A phenylalanine in a loop of the bacterial MmcQ-like protein lay at the center of the site, where a helix and a strand of an 85-residue minibinder converged on it. All structures and binding outcomes described here were predicted by computation, not measured.

Target sequence: MNAEQAQAYCLKRPDATMDFPFVPDVPVFKIKGKMFGLLGQCSENGKELGTEYAGCHFLNLKCDPDEAIMLRDIFPEVKAAYHMSKTHWISVVLIDSMPEKEIERLIDRSFALVVKSLKKTERLQLELKYPHEQLYR

Starting binder sequence: MKVKLSEEELEEFARAFLKAMEAYKEMTDSPEELRKFLVSGKAVFSVDGKVYRIRIPSDISDEEAEEVAKNFRAAIELGVEIEEV

Computed backbone of the complex, before any changes:
């Protein structure tokens, strides 16, 4: 999955929006104004995620703490999130060795976690509009 | 503040600053983590295609850092540094 595909997948989430709160080339994906994803690019010196991933795009996603620990152990492409809470966020490097279906699952999971964290009125509005299986994949 | 702005530019600047601050607040687990991140000088935001770096003084409290994130005028009074990158 490349950066363009990752952005498209994030925007296909129910009521997902995109804005640029930091810099123009870093999209942030939101549901009801809450961030569930950030699409960035590692600098040429690799300071963000290591020199082996210099210039690569990455996706910051919300994640359960126990799963985040396990994913970082299993996948070299999954790192503790750059500039974020390392407990609740991961960085996923968007390279061919990272399975596309796993990236999709992690995006779906991040989206679901953020929807569950919304104010009750906002969450209920989404639950009335969309089937449970679309919100909580 | 290292950038000189008209009143109109200041209003636009404040909106961009606060939008970025809200996002950084969501990315951290506590006011202490937000304060430490803002002290580090790594926070950025953009206005009209120009990128600015944000840094707060290391001696402000967690509560003052929260006020910085909510109110641009309070941020200026508390000594927030903003520098074009």
């Amino acid at each position: 999955m490349n950066a363009e595909q990752a952005q498209a997948y994030c925007l296909k989430r129910p009521d997902a929006t995109m804005d640029f709160p930091f810099v123009p080339d870093v999209p942030v994906f939101k549901i009801k104004g809450k961030m569930f994803g950030l699409l960035g690019q590692c600098s040429e010196n690799g300071k963000e995620l290591g020199t082996e991933y210099a210039g690569c795009h990455f996706l910051n996603l919300k994640c359960d703490p126990d799963e985040a620990i396990m994913l970082r152990d299993i996948f070299p492409e999954v790192k503790a999130a750059y500039h974020m809470s390392k407990t609740h966020w991961i960085s996923v490097v968007l390279i061919d060795s990272m399975p596309e279906k796993e990236i999709e699952r992690l995006i779906d999971r991040s989206f679901a976690l953020v929807v569950k964290s919304l104010k009750k009125t906002e969450r209920l509005q989404l639950e009335l509009k969309y089937p449970h299986e679309q919100l909580y994949r | 503040m290292k950038v000189k702005l008209s009143e109109e530019e200041l209003e636009e600047f404040a909106r961009a600053f606060l939008k970025a601050m809200e996002a950084y607040k969501e990315m951290t687990d506590s006011p202490e983590e937000l304060r430490k991140f803002l002290v580090s000088g790594k926070a950025v935001f953009s206005v009209d295609g120009k990128v600015y770096r944000i840094r707060i003084p290391s001696d402000i409290s967690d509560e003052e850092a929260e006020e910085v994130a909510k109110n641009f005028r309070a941020a200026i009074e508390l000594g927030v540094e903003i520098e074009e990158v």

The binder surrounded this residue, Phe22, with Ala20, Ala23, Tyr24 and Met27 from its first helix and Val44 and Ser46 from its first strand. Each variant was made from, and compared with, the best design so far, called the reference. The starting binder was the first reference.

## Variant 1: Tyr24Ile + Met27Trp

In the binder's first helix, Tyr24 and Met27 both rested against target Phe22. Met27 also contacted target Met35 and Met84 and shared a backbone hydrogen bond with Ser85. With Tyr24Ile + Met27Trp, the predicted hold on the target loosened greatly. No reliable bound arrangement emerged. Losing the tyrosine ring or inserting a bulky indole may have spoiled the fit around Phe22.

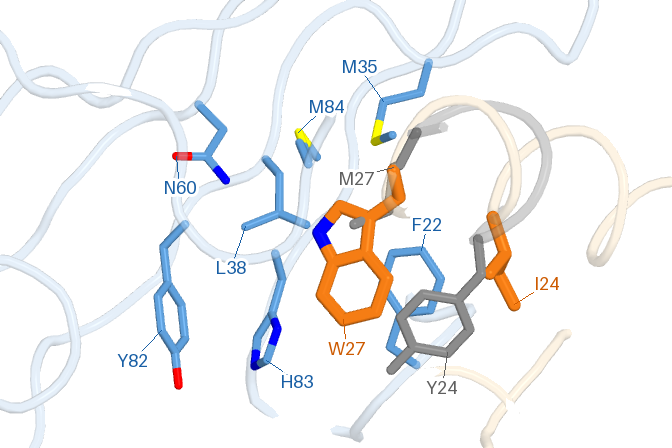
Tyr24Ile + Met27Trp near target Phe22, Met35 and Met84, with old side chains gray, new ones orange and target residues blue. Dashes in these pictures mark polar contacts in a single prediction; the text follows the consensus of the predictions, so the two can differ.

## Variant 2: Ser46Asn

Binder Ser46, in the first strand, touched target Pro24 and formed a backbone hydrogen bond with Phe22. Ser46Asn appeared to improve predicted binding greatly, and the variant became the reference. Asparagine kept those contacts, added hydrogen bonds to the backbone of target Phe20 and Pro21, and lay against Phe22 and Val23. Its longer, still polar side chain probably fitted the loop more fully.

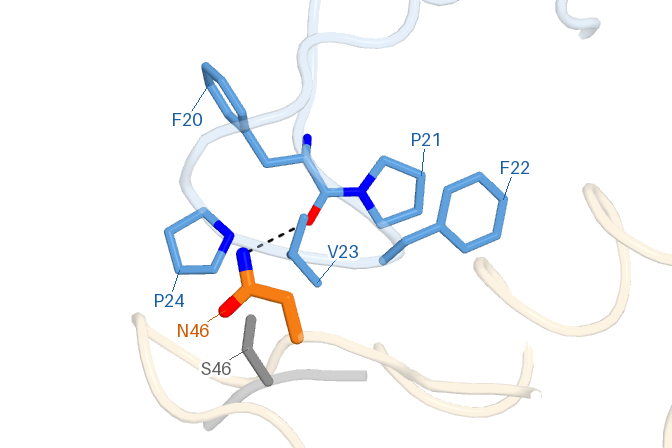
Ser46Asn beside the target loop from Phe20 to Pro24.

## Variant 3: Glu26Gln + Asn46Phe

Binder Glu26, in the first helix, lay against target Lys34 and hydrogen-bonded to the Met35 backbone, while Asn46 held the Phe22 loop. For Glu26Gln + Asn46Phe, predicted binding deteriorated sharply. Gln26 retained its contacts and added a bond to the target Gly33 backbone, but Phe46 lost the bond to Phe20, and binder Val51 left Pro24. Either the missing amide at 46 or the missing charge at 26 could have been responsible.

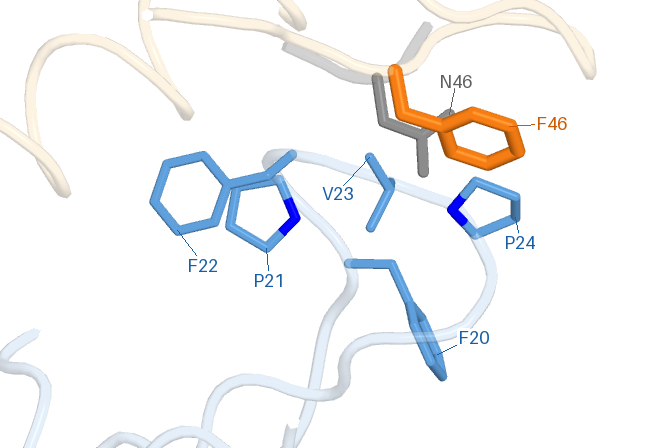
Asn46Phe beside target residues Phe20 to Pro24.

## Variant 4: Ala20Ile

The methyl group of binder Ala20, in the first helix, sat against target Phe22. The expectation from modeling was that Ala20Ile weakened binding severely. The binder could no longer be placed with confidence, suggesting that a larger, branched side chain had no room there.

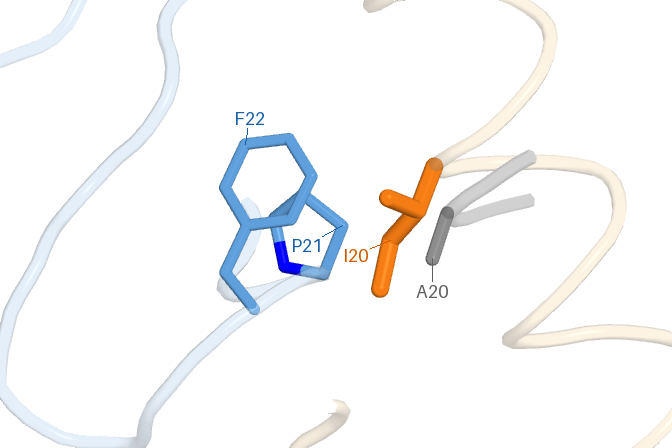
Ala20Ile, laid onto the earlier design's pose, beside target Pro21 and Phe22.

## Variant 5: Lys19Asn + Glu26Asp

In the first helix, binder Lys19 formed a salt bridge with target Asp19 and touched Pro21, while Glu26 met target Lys34 and Met35. When Lys19Asn + Glu26Asp was modeled, the complex was stabilized, and both substitutions joined Asn46 in the reference. Asn19 hydrogen-bonded to target Asp19 and Lys30. Asp26 kept the Met35 bond and gained a salt bridge with Lys34 and a bond from its own backbone to target Trp89. The shorter side chains may have positioned their polar groups better, although neither could be credited alone.

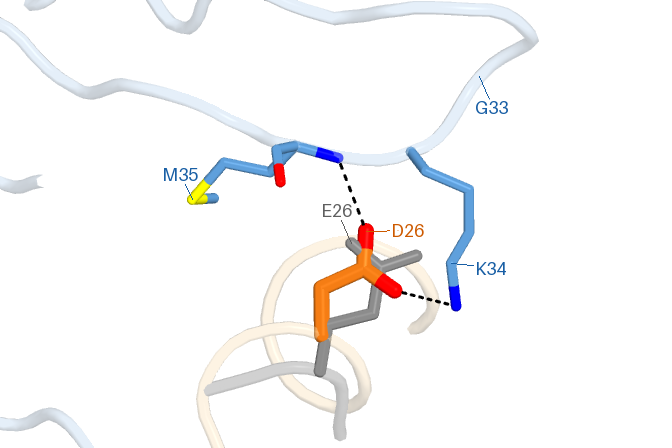
Glu26Asp beside target Gly33, Lys34 and Met35.

## Variant 6: Ala23Thr

Binder Ala23, in the first helix, contacted target Pro21 and Phe22. The computed verdict on Ala23Thr was roughly neutral for binding, so the reference stood. Threonine additionally reached target Met35 and hydrogen-bonded to Lys30. The cost of stripping water from its hydroxyl may have offset these gains.

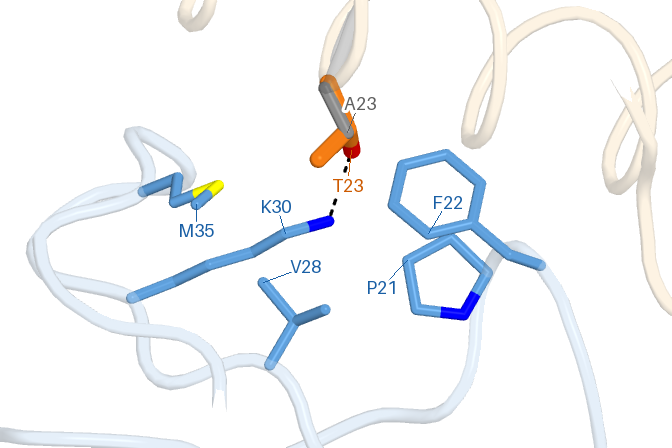
Ala23Thr among target Pro21, Phe22, Lys30 and Met35.

## Variant 7: Thr28Val

Thr28, in the loop after the binder's first helix, had no lasting contact with the target. With Thr28Val, the predicted hold was essentially unchanged, and threonine was retained. The similarly sized valine only grazed target Ser85, probably too lightly to matter.

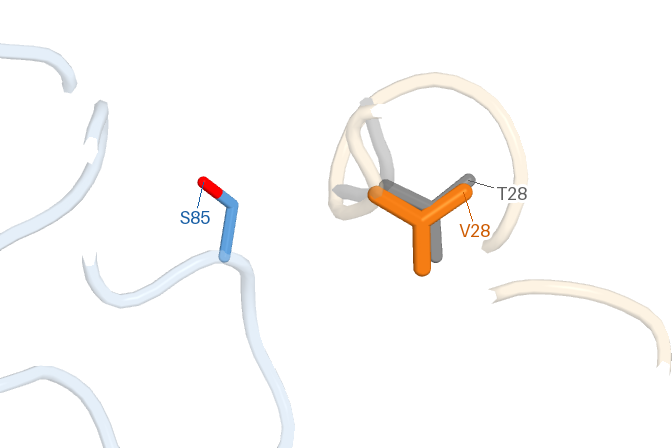
Thr28Val near target Ser85.

## Variant 8: Phe45Ile + Asp48Glu

Binder Phe45, in the first strand, only brushed target Pro21 and Phe22, and Asp48, in the following loop, made no persistent contact. Phe45Ile + Asp48Glu appeared to have little effect on predicted binding and was not kept. Ile45 remained marginal and Glu48 found no partner, which probably explained the tolerance.

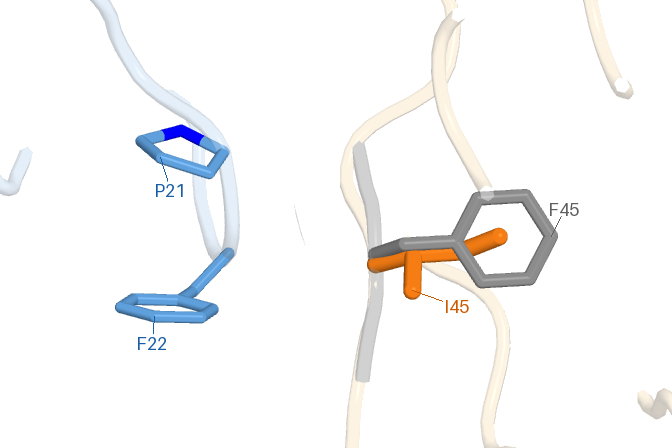
Phe45Ile near target Pro21 and Phe22.

## Variant 9: Asn19Gln

Binder Asn19 linked target Asp19 and Lys30 through hydrogen bonds. For the Asn19Gln variant, binding was predicted to deteriorate. Glutamine lost those bonds and merely skimmed target Pro21 and Lys30. Because both residues carry an amide, the likely cause was geometric: the extra methylene moved that group away from its partners.

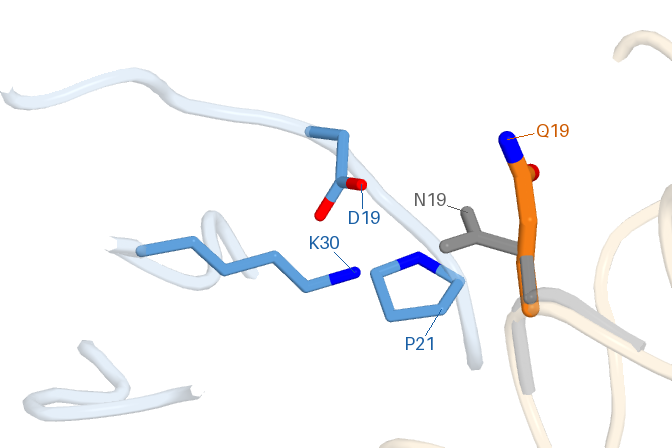
Asn19Gln beside target Asp19, Pro21 and Lys30.

## Variant 10: Asp26Tyr + Glu33Asn

Binder Asp26 engaged target Lys34, Met35 and Trp89, whereas Glu33, in the second helix, scarcely reached target Ser85. Asp26Tyr + Glu33Asn was expected, from its model, to weaken binding. Tyr26 lay against target Lys34, Met35, Trp89 and Val114 and hydrogen-bonded to Lys62 and Ser117. Asn33 made no stable contact, while binder Asp29 settled against Ser85. The broader footprint perhaps failed to repay the loss of aspartate's salt bridge and backbone-mediated bonds, though a contribution from position 33 could not be excluded.

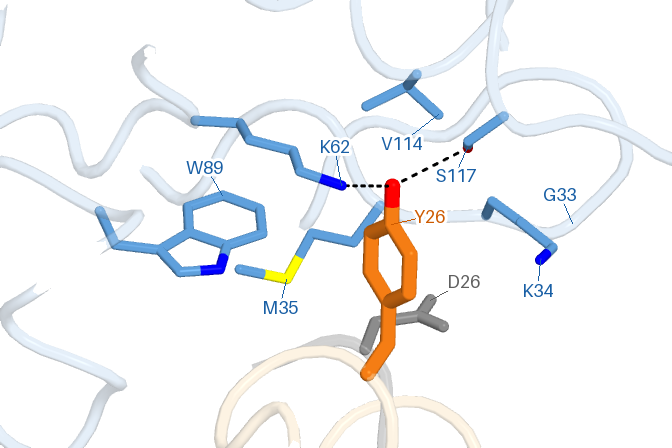
Asp26Tyr among target Lys34, Met35, Lys62, Trp89, Val114 and Ser117.

## Variant 11: Asp26Glu + Asn46Ser

These substitutions restored two starting residues, replacing binder Asp26, paired with target Lys34, and Asn46, fitted against the Phe22 loop. When Asp26Glu + Asn46Ser was modeled, the complex was destabilized. Glu26 lacked the salt bridge and the Trp89 bond. Ser46 still hydrogen-bonded to target Phe20 and Pro21 but lost Phe22 and Val23, suggesting that asparagine offered more than its Phe20 bond.

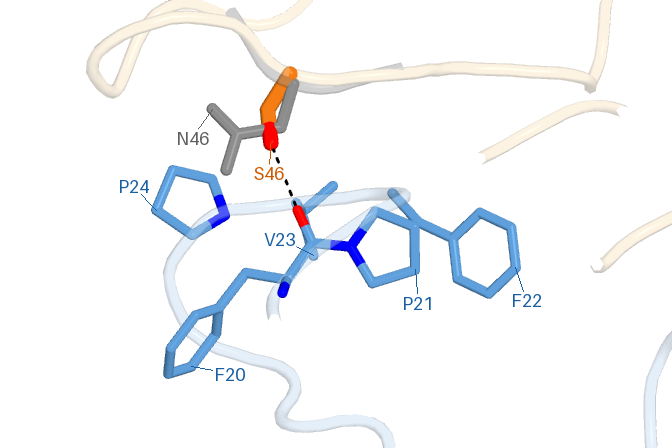
Asn46Ser beside target residues Phe20 to Pro24.

## Variant 12: Lys42Tyr

Lys42, in a binder loop, leaned on target His83. The computed verdict on Lys42Tyr was approximately neutral, and lysine stayed. Tyrosine met the same histidine, so an aliphatic stem and an aromatic ring apparently served about equally well.

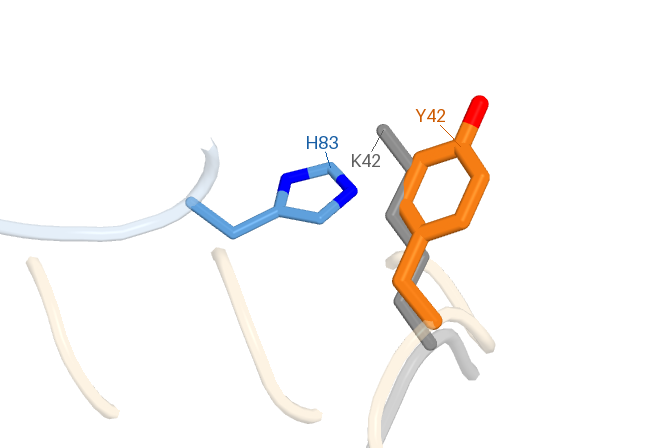
Lys42Tyr beside target His83.

## Variant 13: Phe45Leu

Binder Phe45 made only glancing contact with target Pro21 and Phe22. With Phe45Leu, the modeled hold remained about the same, and the reference was kept. Leucine touched the loop just as lightly, again suggesting that this position contributed little to the interface.

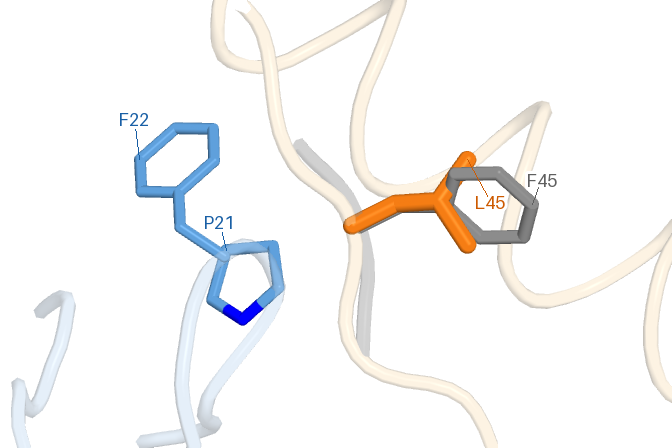
Phe45Leu near target Pro21 and Phe22.

## Variant 14: Phe45Tyr + Asn46Trp

Binder Phe45 skirted the target's Phe22 loop, while Asn46 engaged it from Phe20 to Pro24. Phe45Tyr + Asn46Trp appeared to impair predicted binding. Tyr45 stayed peripheral. Trp46 kept the backbone pairing but touched Phe20 without a hydrogen bond and no longer nestled against Phe22, and binder Val51 lost target Pro24. The resemblance to Phe46 pointed to position 46, although Tyr45 was never tested alone.

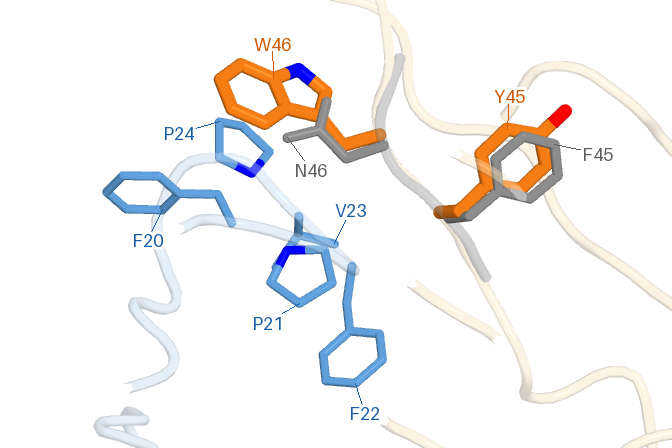
Phe45Tyr + Asn46Trp beside target residues Phe20 to Pro24.

## Variant 15: Ala23Phe + Leu38Val

Binder Ala23 sat against target Pro21 and Phe22, while Leu38, in the second helix, had no regular target contact. For Ala23Phe + Leu38Val, predicted binding deteriorated greatly. Phe23 extended to target Val28, Lys30 and Met35, and binder Asn19 lost its bond to Lys30. The ring may have crowded that polar pairing. Val38 remained outside the interface, but could have altered the binder's own packing.

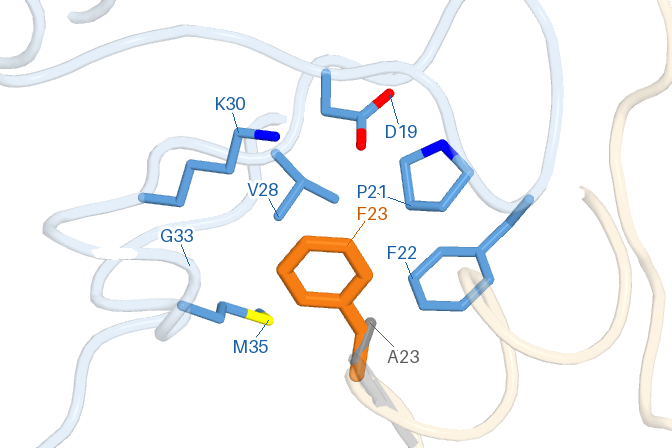
Ala23Phe among target Pro21, Phe22, Val28, Lys30 and Met35.

## Variant 16: Ala23Phe + Met27Phe

Binder Ala23 and Met27, a helical turn apart, both contacted target Phe22, with Met27 also reaching Met35, Met84 and Ser85. The prediction was that Ala23Phe + Met27Phe weakened binding severely. Phe23 spread as before, and Phe27 added contact with target Trp89. However, binder Asn19 lost its Lys30 bond, Ala20 its Pro21 contact, and Asp26 its Met35 bond. The added bulk probably disturbed the seating of the helix.

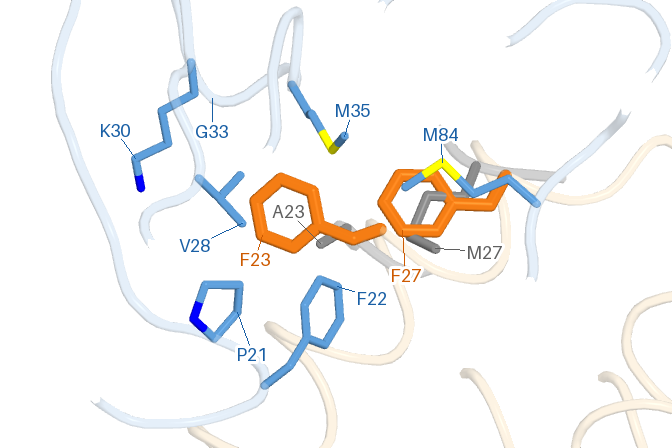
Ala23Phe + Met27Phe among target Phe22, Val28, Lys30, Met35 and Met84.

## The resulting design and the site's preferences

The best design was variant 5, carrying Lys19Asn + Glu26Asp + Ser46Asn. It had a confidently modeled interface and was predicted to bind far better than the starting binder.

Final sequence: MKVKLSEEELEEFARAFLNAMEAYKDMTDSPEELRKFLVSGKAVFNVDGKVYRIRIPSDISDEEAEEVAKNFRAAIELGVEIEEV

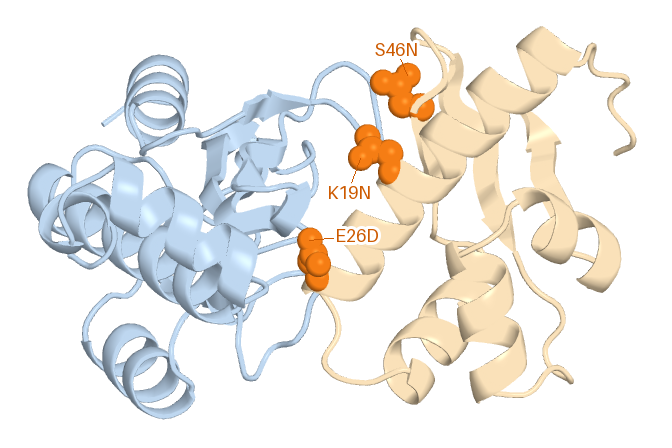
The final complex, with the target pale blue, the binder pale orange and the side chains from Lys19Asn + Glu26Asp + Ser46Asn as orange spheres.

The predictions favored a close-fitting, largely nonpolar surface around target Phe22, built from binder Ala20, Ala23, Tyr24, Met27 and Val44. Around it they favored short polar side chains. The clearest case was Asn46 along the target loop, followed by the combination of Asn19, facing target Asp19 and Lys30, and Asp26, facing Lys34. Binder Asp29 and Phe37 met the target's His83 to His88 loop but were never varied, while positions 28, 42, 45 and 48 tolerated substitution without benefit.

The predictions argued against enlarging Ala20 or lengthening Asn19. Position 23 accepted threonine, but every variant with an aromatic residue at 23, 26, 27 or 46 fared worse, although each carried a second substitution. Overall, the models favored compact side chains that preserved well-placed hydrogen bonds over large ones that simply touched more of the target.